# Nanobody mutations against a DUF86 domain-containing protein

An isoleucine on a target helix, with acidic residues nearby, offers a nonpolar foothold at this site on a DUF86 domain-containing protein from Pseudomonadota. The binder is a nanobody (VHH), numbered sequentially along its chain.

Target: MIQTRLPDYLDHMRQAATDACDFVDGLSKEDFVGDKRTQQAVVMSLIIIGEAATKVMDQHGDFAQSHPDIPWRAMRGMRNRIAHGYFDINLDVVWDTIQIALPDLLKHLKAL

Starting nanobody: EVQLVESGGGLVQAGGSLRLSCVASGITLSVQLMAWYRQPPGNERDWVATIYRDTTKYADSVKGRFTVSRDNAKNTLYLQMNSLEPEDTATYYCWDQFDDIWGQGTLVTVSS

Predicted starting complex, target first:
């Protein structure tokens, strides 16, 4: 029996990725580095994405395996590093993730 | 368990070309946010290029002369460097930004 939560997890990823992109819309990298409130907002978005990806991997592993173009492992890894304080808020990585990786993630998530 | 090994550095005359390689193990490069950095002797590391899937970005100092690419079958990231100048002399590193793993670096020396 497939659990009914898969669509919810995918919607959470879509919304959080959309939110993160919206939060930085119109900002330069220099603006972002000086904007702690926006930094914290996008970090929360990355946590939400990673948590949802973890749930998909744990509870719907066959679905995750059938969609290797979605970076499940990387999203889980990002969340784990943030949660353990290991990440130490590398703003260059956060910025590049939002500017480059999240728009692509959204493209793949919307095509599902 | 993620490892990145750079190679292809060496001595080249100004105007020449080199291709650097970064072989990855423990990850699938096609869904990773990868970058090349370089560290000139006695200076800080400088960003050179970033690649995620089909999206590439370059530092202004190398744009038009350097090309980053990826061979998914070989799980290898490349940096093609053309029209080399003495100012390009540096140790070049590949970086897996999501995992925060650096390679050991490969030295490029451009002579006049």
């Amino acid at each position: 029996m497939i659990q009914t939560r898969l669509p919810d997890y995918l919607d959470h990823m879509r919304q959080a990725a959309t939110d993160a992109c919206d939060f930085v819309d119109g900002l330069s990298k220099e603006d972002f580095v000086g904007d702690k409130r926006t930094q914290q907002a996008v970090v929360m978005s990355l946590i939400i994405i990673g948590e949802a990806a973890t749930k998909v991997m744990d509870q719907h592993g066959d679905f995750a395996q059938s969609h290797p173009d979605i970076p499940w492992r990387a999203m889980r890894g990002m969340r784990n590093r943030i949660a353990h304080g290991y990440f130490d808020i590398n703003l260059d990585v956060v910025w590049d993730t939002i500017q480059i990786a999240l728009p692509d993630l959204l493209k793949h998530l919307k095509a599902l | 368990e993620v490892q990145l090994v750079e190679s292809g550095g060496g001595l080249v005359q100004a105007g020449g070309s080199l291709r650097l390689s970064c072989v990855a193990s423990g990850i699938t490069l096609s869904v990773q946010l990868m970058a090349w950095y370089r560290q000139p002797p006695g200076n800080e590391r400088d960003w050179v290029a970033t690649i995620y899937r089909d999206t590439t970005k370059y530092a202004d100092s190398v744009k038009g002369r350097f090309t980053v690419s990826r061979d998914n079958a070989k799980n290898t990231l490349y940096l093609q460097m053309n029209s080399l100048e003495p100012e390009d002399t540096a140790t070049y590193y590949c970086w897996d930004q999501f995992d925060d793993i650096w390679g050991q670096g490969t030295l490029v020396t451009v002579s006049s």

All structures and outcomes here are computed predictions, not measurements.

That isoleucine is target I100, and the starting binder surrounds it with L33, Y52, T55 and K57. Binder R53 pairs with target D69 and D104, while CDR3 reaches target R73, A74, M78, R81, V93 and T97. Each variant is built on and compared with the parent, the best design up to that point.

## G26V and F98I

The variant carrying G26V in CDR1 and F98I in CDR3 is predicted to perform far worse than the parent. F98 normally rests against target A74, M78 and T97, while G26 only grazes target R73. The variant has no reliable pose, and the mutations' effects cannot be separated.

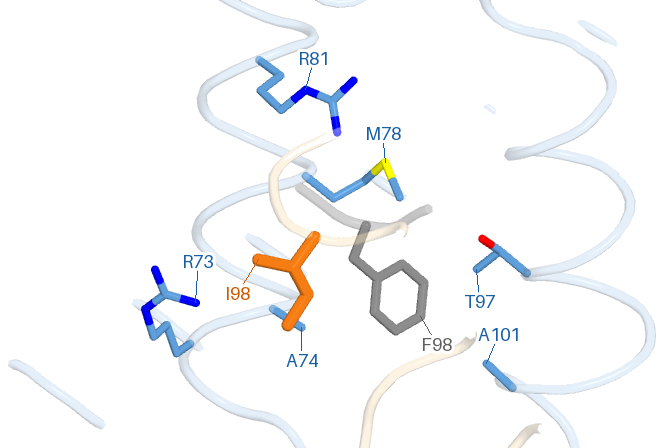
F98I near target A74, M78 and T97, with the variant laid onto the parent's pose (old side chain gray, new orange, target blue). Dashes in these pictures mark polar contacts in a single prediction; a bond that most other predictions lack is treated as absent in the text.

## Y52I

Y52I in CDR2 leaves the nanobody a weaker predicted binder. Tyrosine lies against target I100, A101 and D104, and isoleucine no longer reaches D104. Binder F98 also trades target T97 for A101. Nonpolar character alone seems insufficient at position 52.

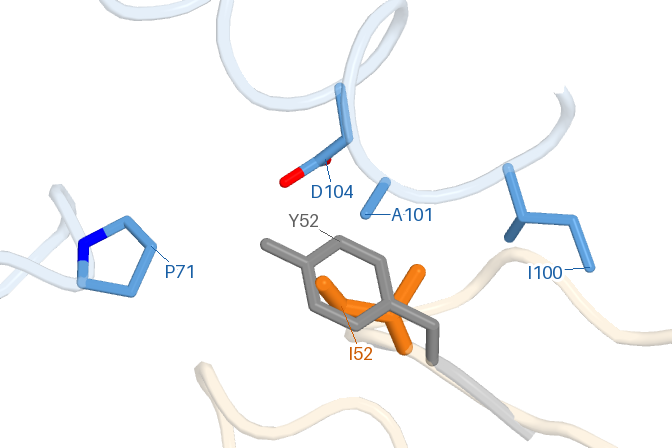
Y52I with target I100, A101 and D104.

## Y52R

Introducing Y52R should make binding much weaker. Arginine could in principle pair with target D104, but no dependable pose emerges. A flexible, charged chain is probably a poor substitute for a ring against target I100 and A101.

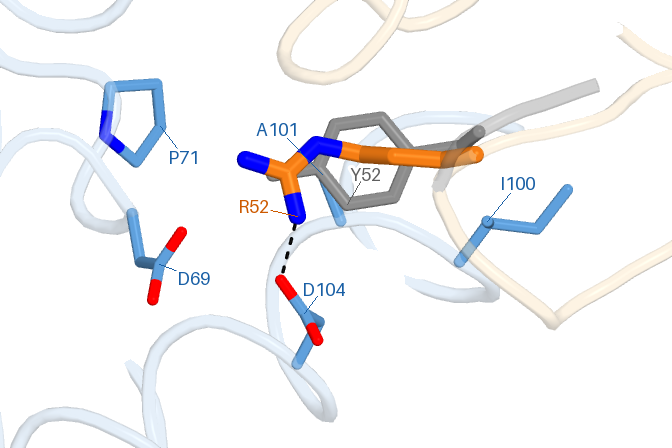
Y52R with target D69, I100, A101 and D104.

## T55K

The T55K variant performs worse than the parent in the model. Either side chain at this CDR2 position touches target I100, but binder R53 loses its salt bridge to target D69. The added positive charge may disturb the nearby arginine.

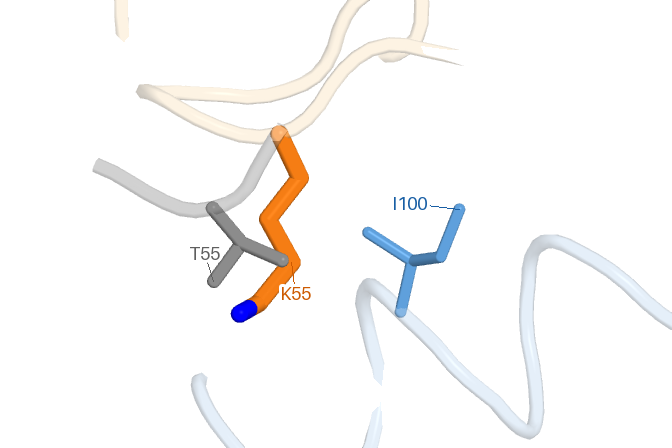
T55K with target I100.

## Y52K

Y52K yields a much weaker predicted binder. As with arginine, replacing the ring that covers target I100, A101 and D104 leaves no trustworthy pose. A nearby acid is apparently not enough to make a position suit a positive charge.

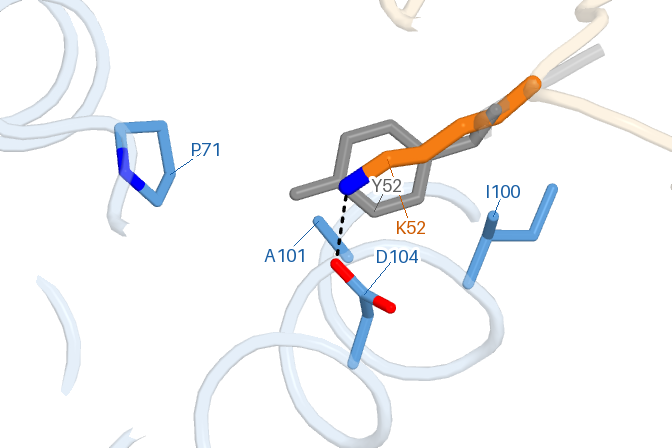
Y52K with target P71, I100, A101 and D104.

## K57V

K57V in CDR2 is expected to weaken binding sharply. Lysine packs against target I100, plausibly through its long hydrocarbon stem. Valine may be too short to do the same, though the variant's pose is too uncertain to tell.

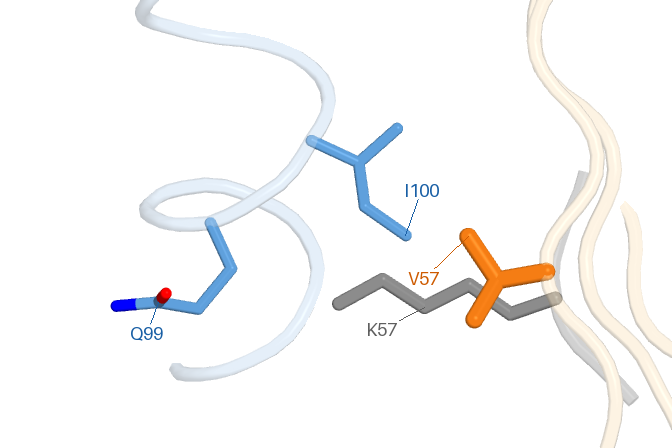
K57V with target Q99 and I100.

## F98A

The F98A variant is predicted to fall behind the parent. Alanine touches target R73 and A74 but gives up M78, T97 and the backbone hydrogen bond to R81. Binder V31 and L33 lose contacts too. Binder Y37, W47 and T50 newly meet target N90, D92 and D96, respectively, which apparently does not compensate.

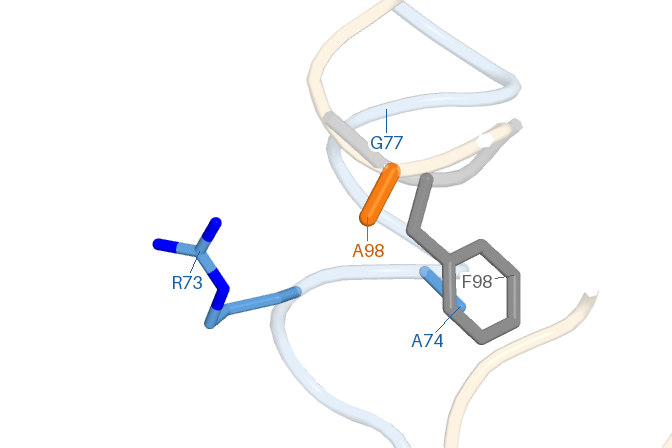
F98A with target R73, A74 and G77, the parent laid onto the new pose.

## G26D

G26D leaves the nanobody about as good a binder in the prediction. Like glycine, aspartate only brushes target R73 and forms no salt bridge, so it is probably too peripheral to matter. The starting design remains the parent.

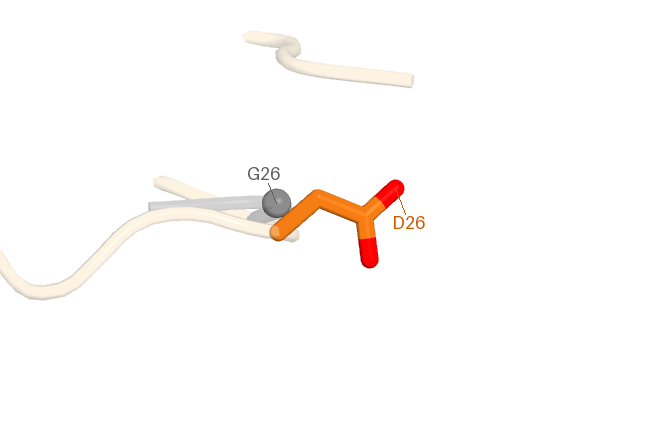
G26D, with no target residue close enough to draw.

## Y52W and D100G

Combining Y52W with D100G in CDR3 should make binding weaker. The pair enlarges the ring on target I100, A101 and D104 and removes an acid at the fringe of target R81. The resulting pose is unreliable, and either mutation could be responsible.

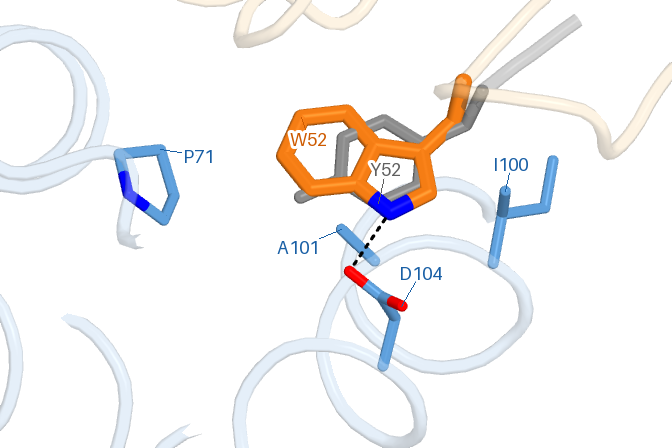
Y52W with target P71, I100, A101 and D104.

## S30R and Q97Y

The variant with S30R in CDR1 and Q97Y in CDR3 is predicted to outperform the parent. S30 has no steady contact, whereas R30 forms a salt bridge with target D69. Y97 keeps glutamine's packing on target V93, adds packing and a hydrogen bond with D96, and makes a backbone hydrogen bond to R81 as binder F98 loses its own.

Binder W95 and D100 also settle against target R81, while R53 loses its packing on D69. Either mutation could contribute, and both pass into the new parent.

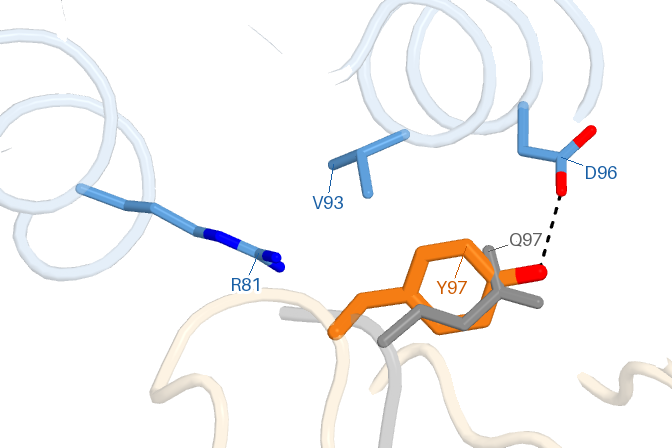
Q97Y with target R81, V93 and D96.

## F98M

F98M makes the nanobody a far weaker binder in the model. Methionine keeps target A74 and T97 but misses M78. Binder L33 also comes off target I100, and W95 off R81. This flexible chain may fit the patch less well than the ring.

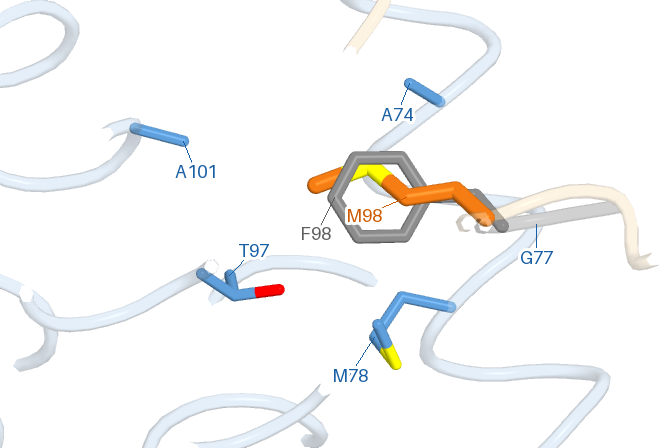
F98M with target A74, G77, M78 and T97.

## F98V

Adding F98V should make binding tighter. Valine retains target A74 and M78 and touches G77 in place of T97, although binder W95 loses R81. Alanine and methionine both miss M78, so that contact may matter, but the contacts do not explain why valine beats phenylalanine. This variant becomes the parent.

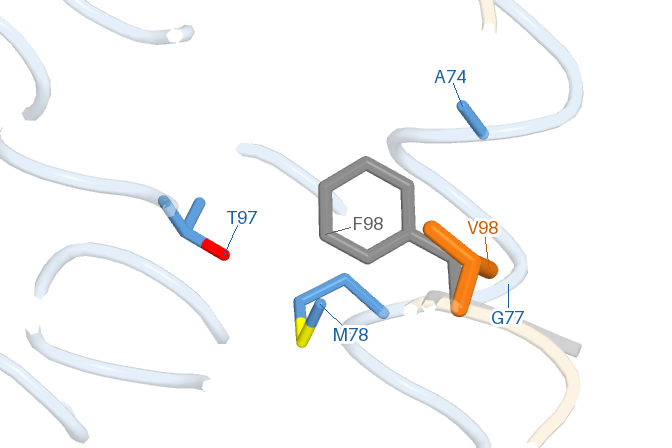
F98V with target A74, G77, M78 and T97.

## I27Y and W95L

The variant with I27Y in CDR1 and W95L in CDR3 is predicted to do far worse than the parent. I27 hardly reaches target R73, while W95 rests on target V93. Losing the large ring is a plausible cause, but the mutations come together and give no credible pose.

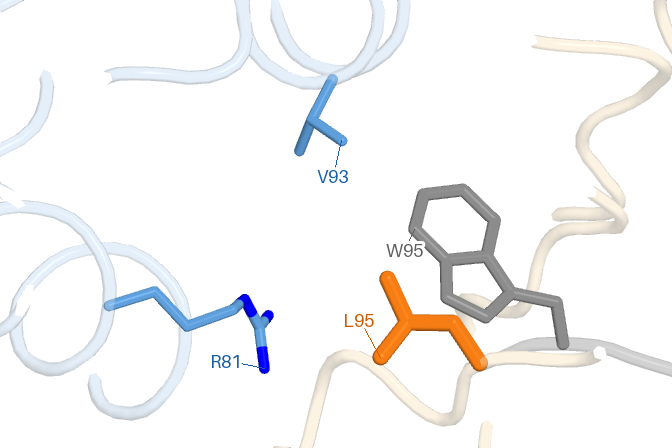
W95L with target R81 and V93.

## D54E and V98W

D54E in CDR2 and V98W together give a stronger predicted binder. Position 54 has no steady target contact before or after. W98 keeps target A74 and M78, exchanges G77 for T97 and A101, and hydrogen-bonds to T97. Binder T50 also meets target I100.

A broad ring with a hydrogen-bond donor suits a nonpolar patch containing a threonine, although V98W is not tested alone. Both mutations are carried forward.

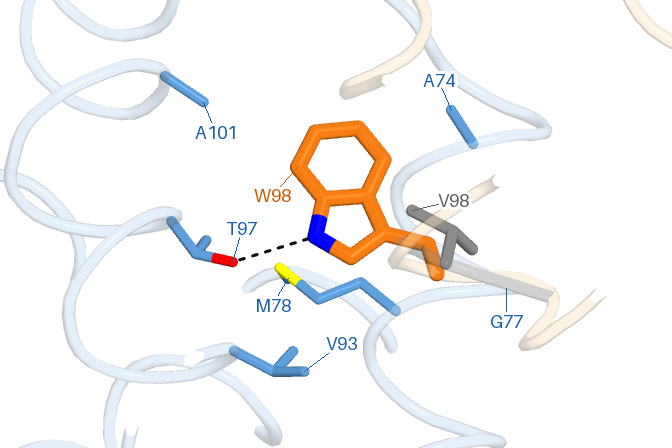
V98W with target A74, M78, T97 and A101.

## D100T

D100T is expected to weaken binding. In this parent, binder D100 forms a salt bridge with target R81. Threonine still packs there and makes a hydrogen bond, but the charge pair is gone, as is binder Y97's backbone bond to R81. The acid probably helps hold the arginine against CDR3.

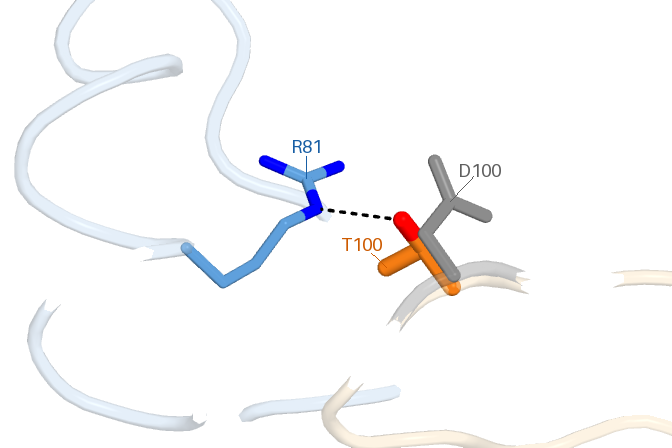
D100T with target R81.

## R53A and Y97D

The variant with R53A in CDR2 and Y97D performs far worse than the parent in the model. Alanine forfeits the salt bridges to target D69 and D104. Binder D97 gains one to target R81 but loses D96, while L33 and T50 leave target I100. The new charge pair seems unable to offset these losses.

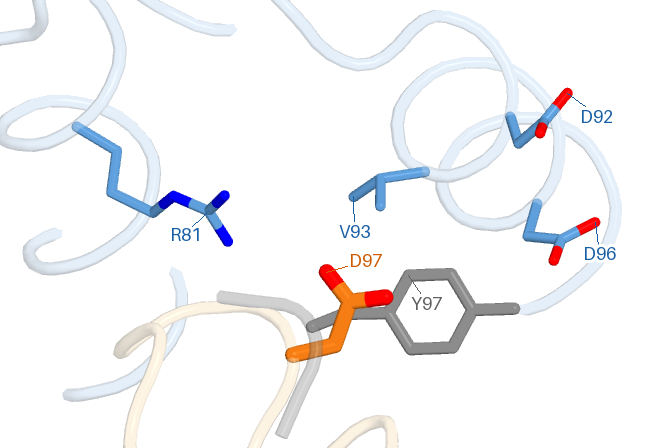
Y97D with target R81, V93 and D96.

## T50D and D99N

T50D in CDR2 and D99N in CDR3 leave a much weaker predicted binder. The nanobody adopts a different pose, with position 50 abandoning target I100 to pair with R81. N99 merely grazes target R73, where aspartate makes a salt bridge. Either change in charge could drive the rearrangement.

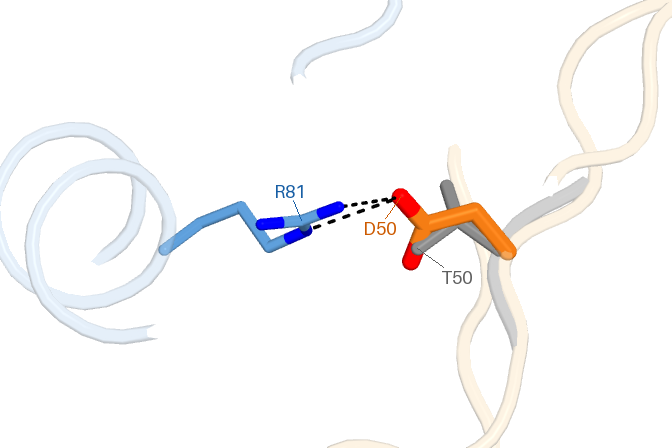
T50D with target R81, the parent laid onto the new pose.

## R30Q and Y97F

Introducing R30Q and Y97F should weaken binding greatly. Glutamine loses the salt bridge to target D69 and a hydrogen bond to the P68 backbone. Phenylalanine keeps target V93 and R81 but, lacking the hydroxyl, loses D96. Binder R53 also stops pairing with D69, and T50 leaves I100. The polar links appear important, though their shares are unknown.

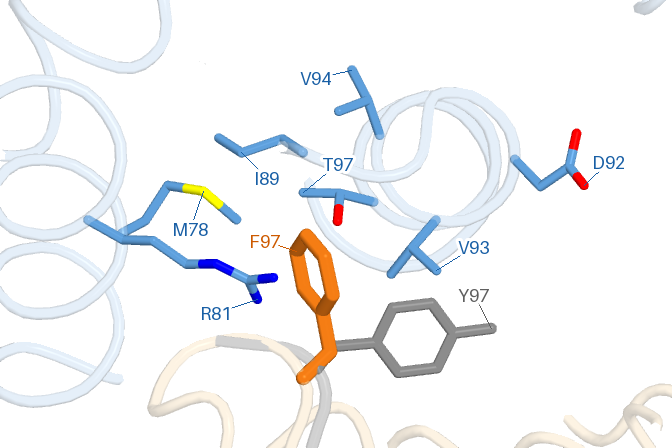
Y97F with target R81, V93 and T97.

## Y52E

The Y52E variant is predicted to fare far worse than the parent. Glutamate keeps target I100 but loses A101 and D104, whose like charge may repel it. The pose shifts: binder R53 moves onto I100, L33 and T50 come off it, and R30 releases the target P68 backbone.

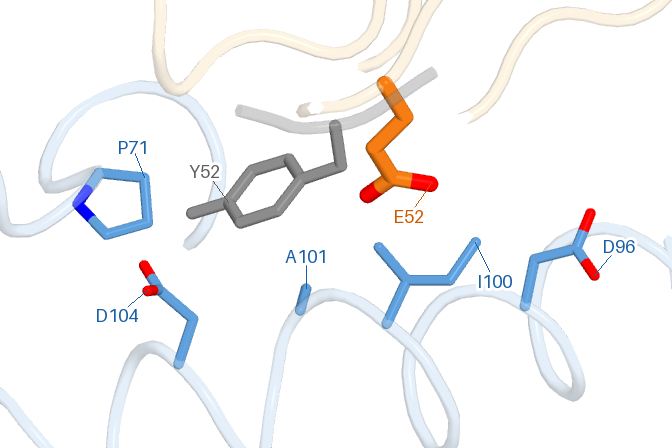
Y52E with target I100, A101 and D104.

## The resulting design

The best design carries S30R, D54E, Q97Y and F98W (by way of valine). It is predicted to bind far better than the starting nanobody, with a confidently modelled interface.

Final nanobody: EVQLVESGGGLVQAGGSLRLSCVASGITLRVQLMAWYRQPPGNERDWVATIYRETTKYADSVKGRFTVSRDNAKNTLYLQMNSLEPEDTATYYCWDYWDDIWGQGTLVTVSS

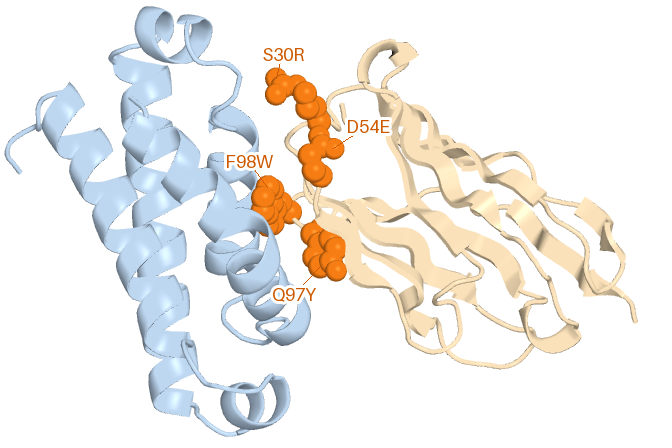
The final complex, target pale blue and binder pale orange, with side chains that differ from the start as orange spheres.

## What the target wants

The predictions favor close packing around target I100, supplied by binder L33, T50, Y52, T55 and K57. Tyrosine does best among the residues tried at 52, where it also covers target A101 and D104.

The patch at target A74, M78 and T97 favors tryptophan at binder position 98, as tested alongside D54E. Valine also does well, while alanine and methionine do not, so size alone is no guide. Binder W95 and Y97 cover target V93, and the tyrosine adds a hydrogen bond to D96.

Around this packing, the models favor complementary charges: binder R30 and R53 for target D69, R53 also for D104, and binder D99 and D100 for target R73 and R81, respectively. Only D100 is supported by a single mutation. The predictions argue against either charge at 52, lysine at 55, valine at 57, and giving up established contacts for a new salt bridge.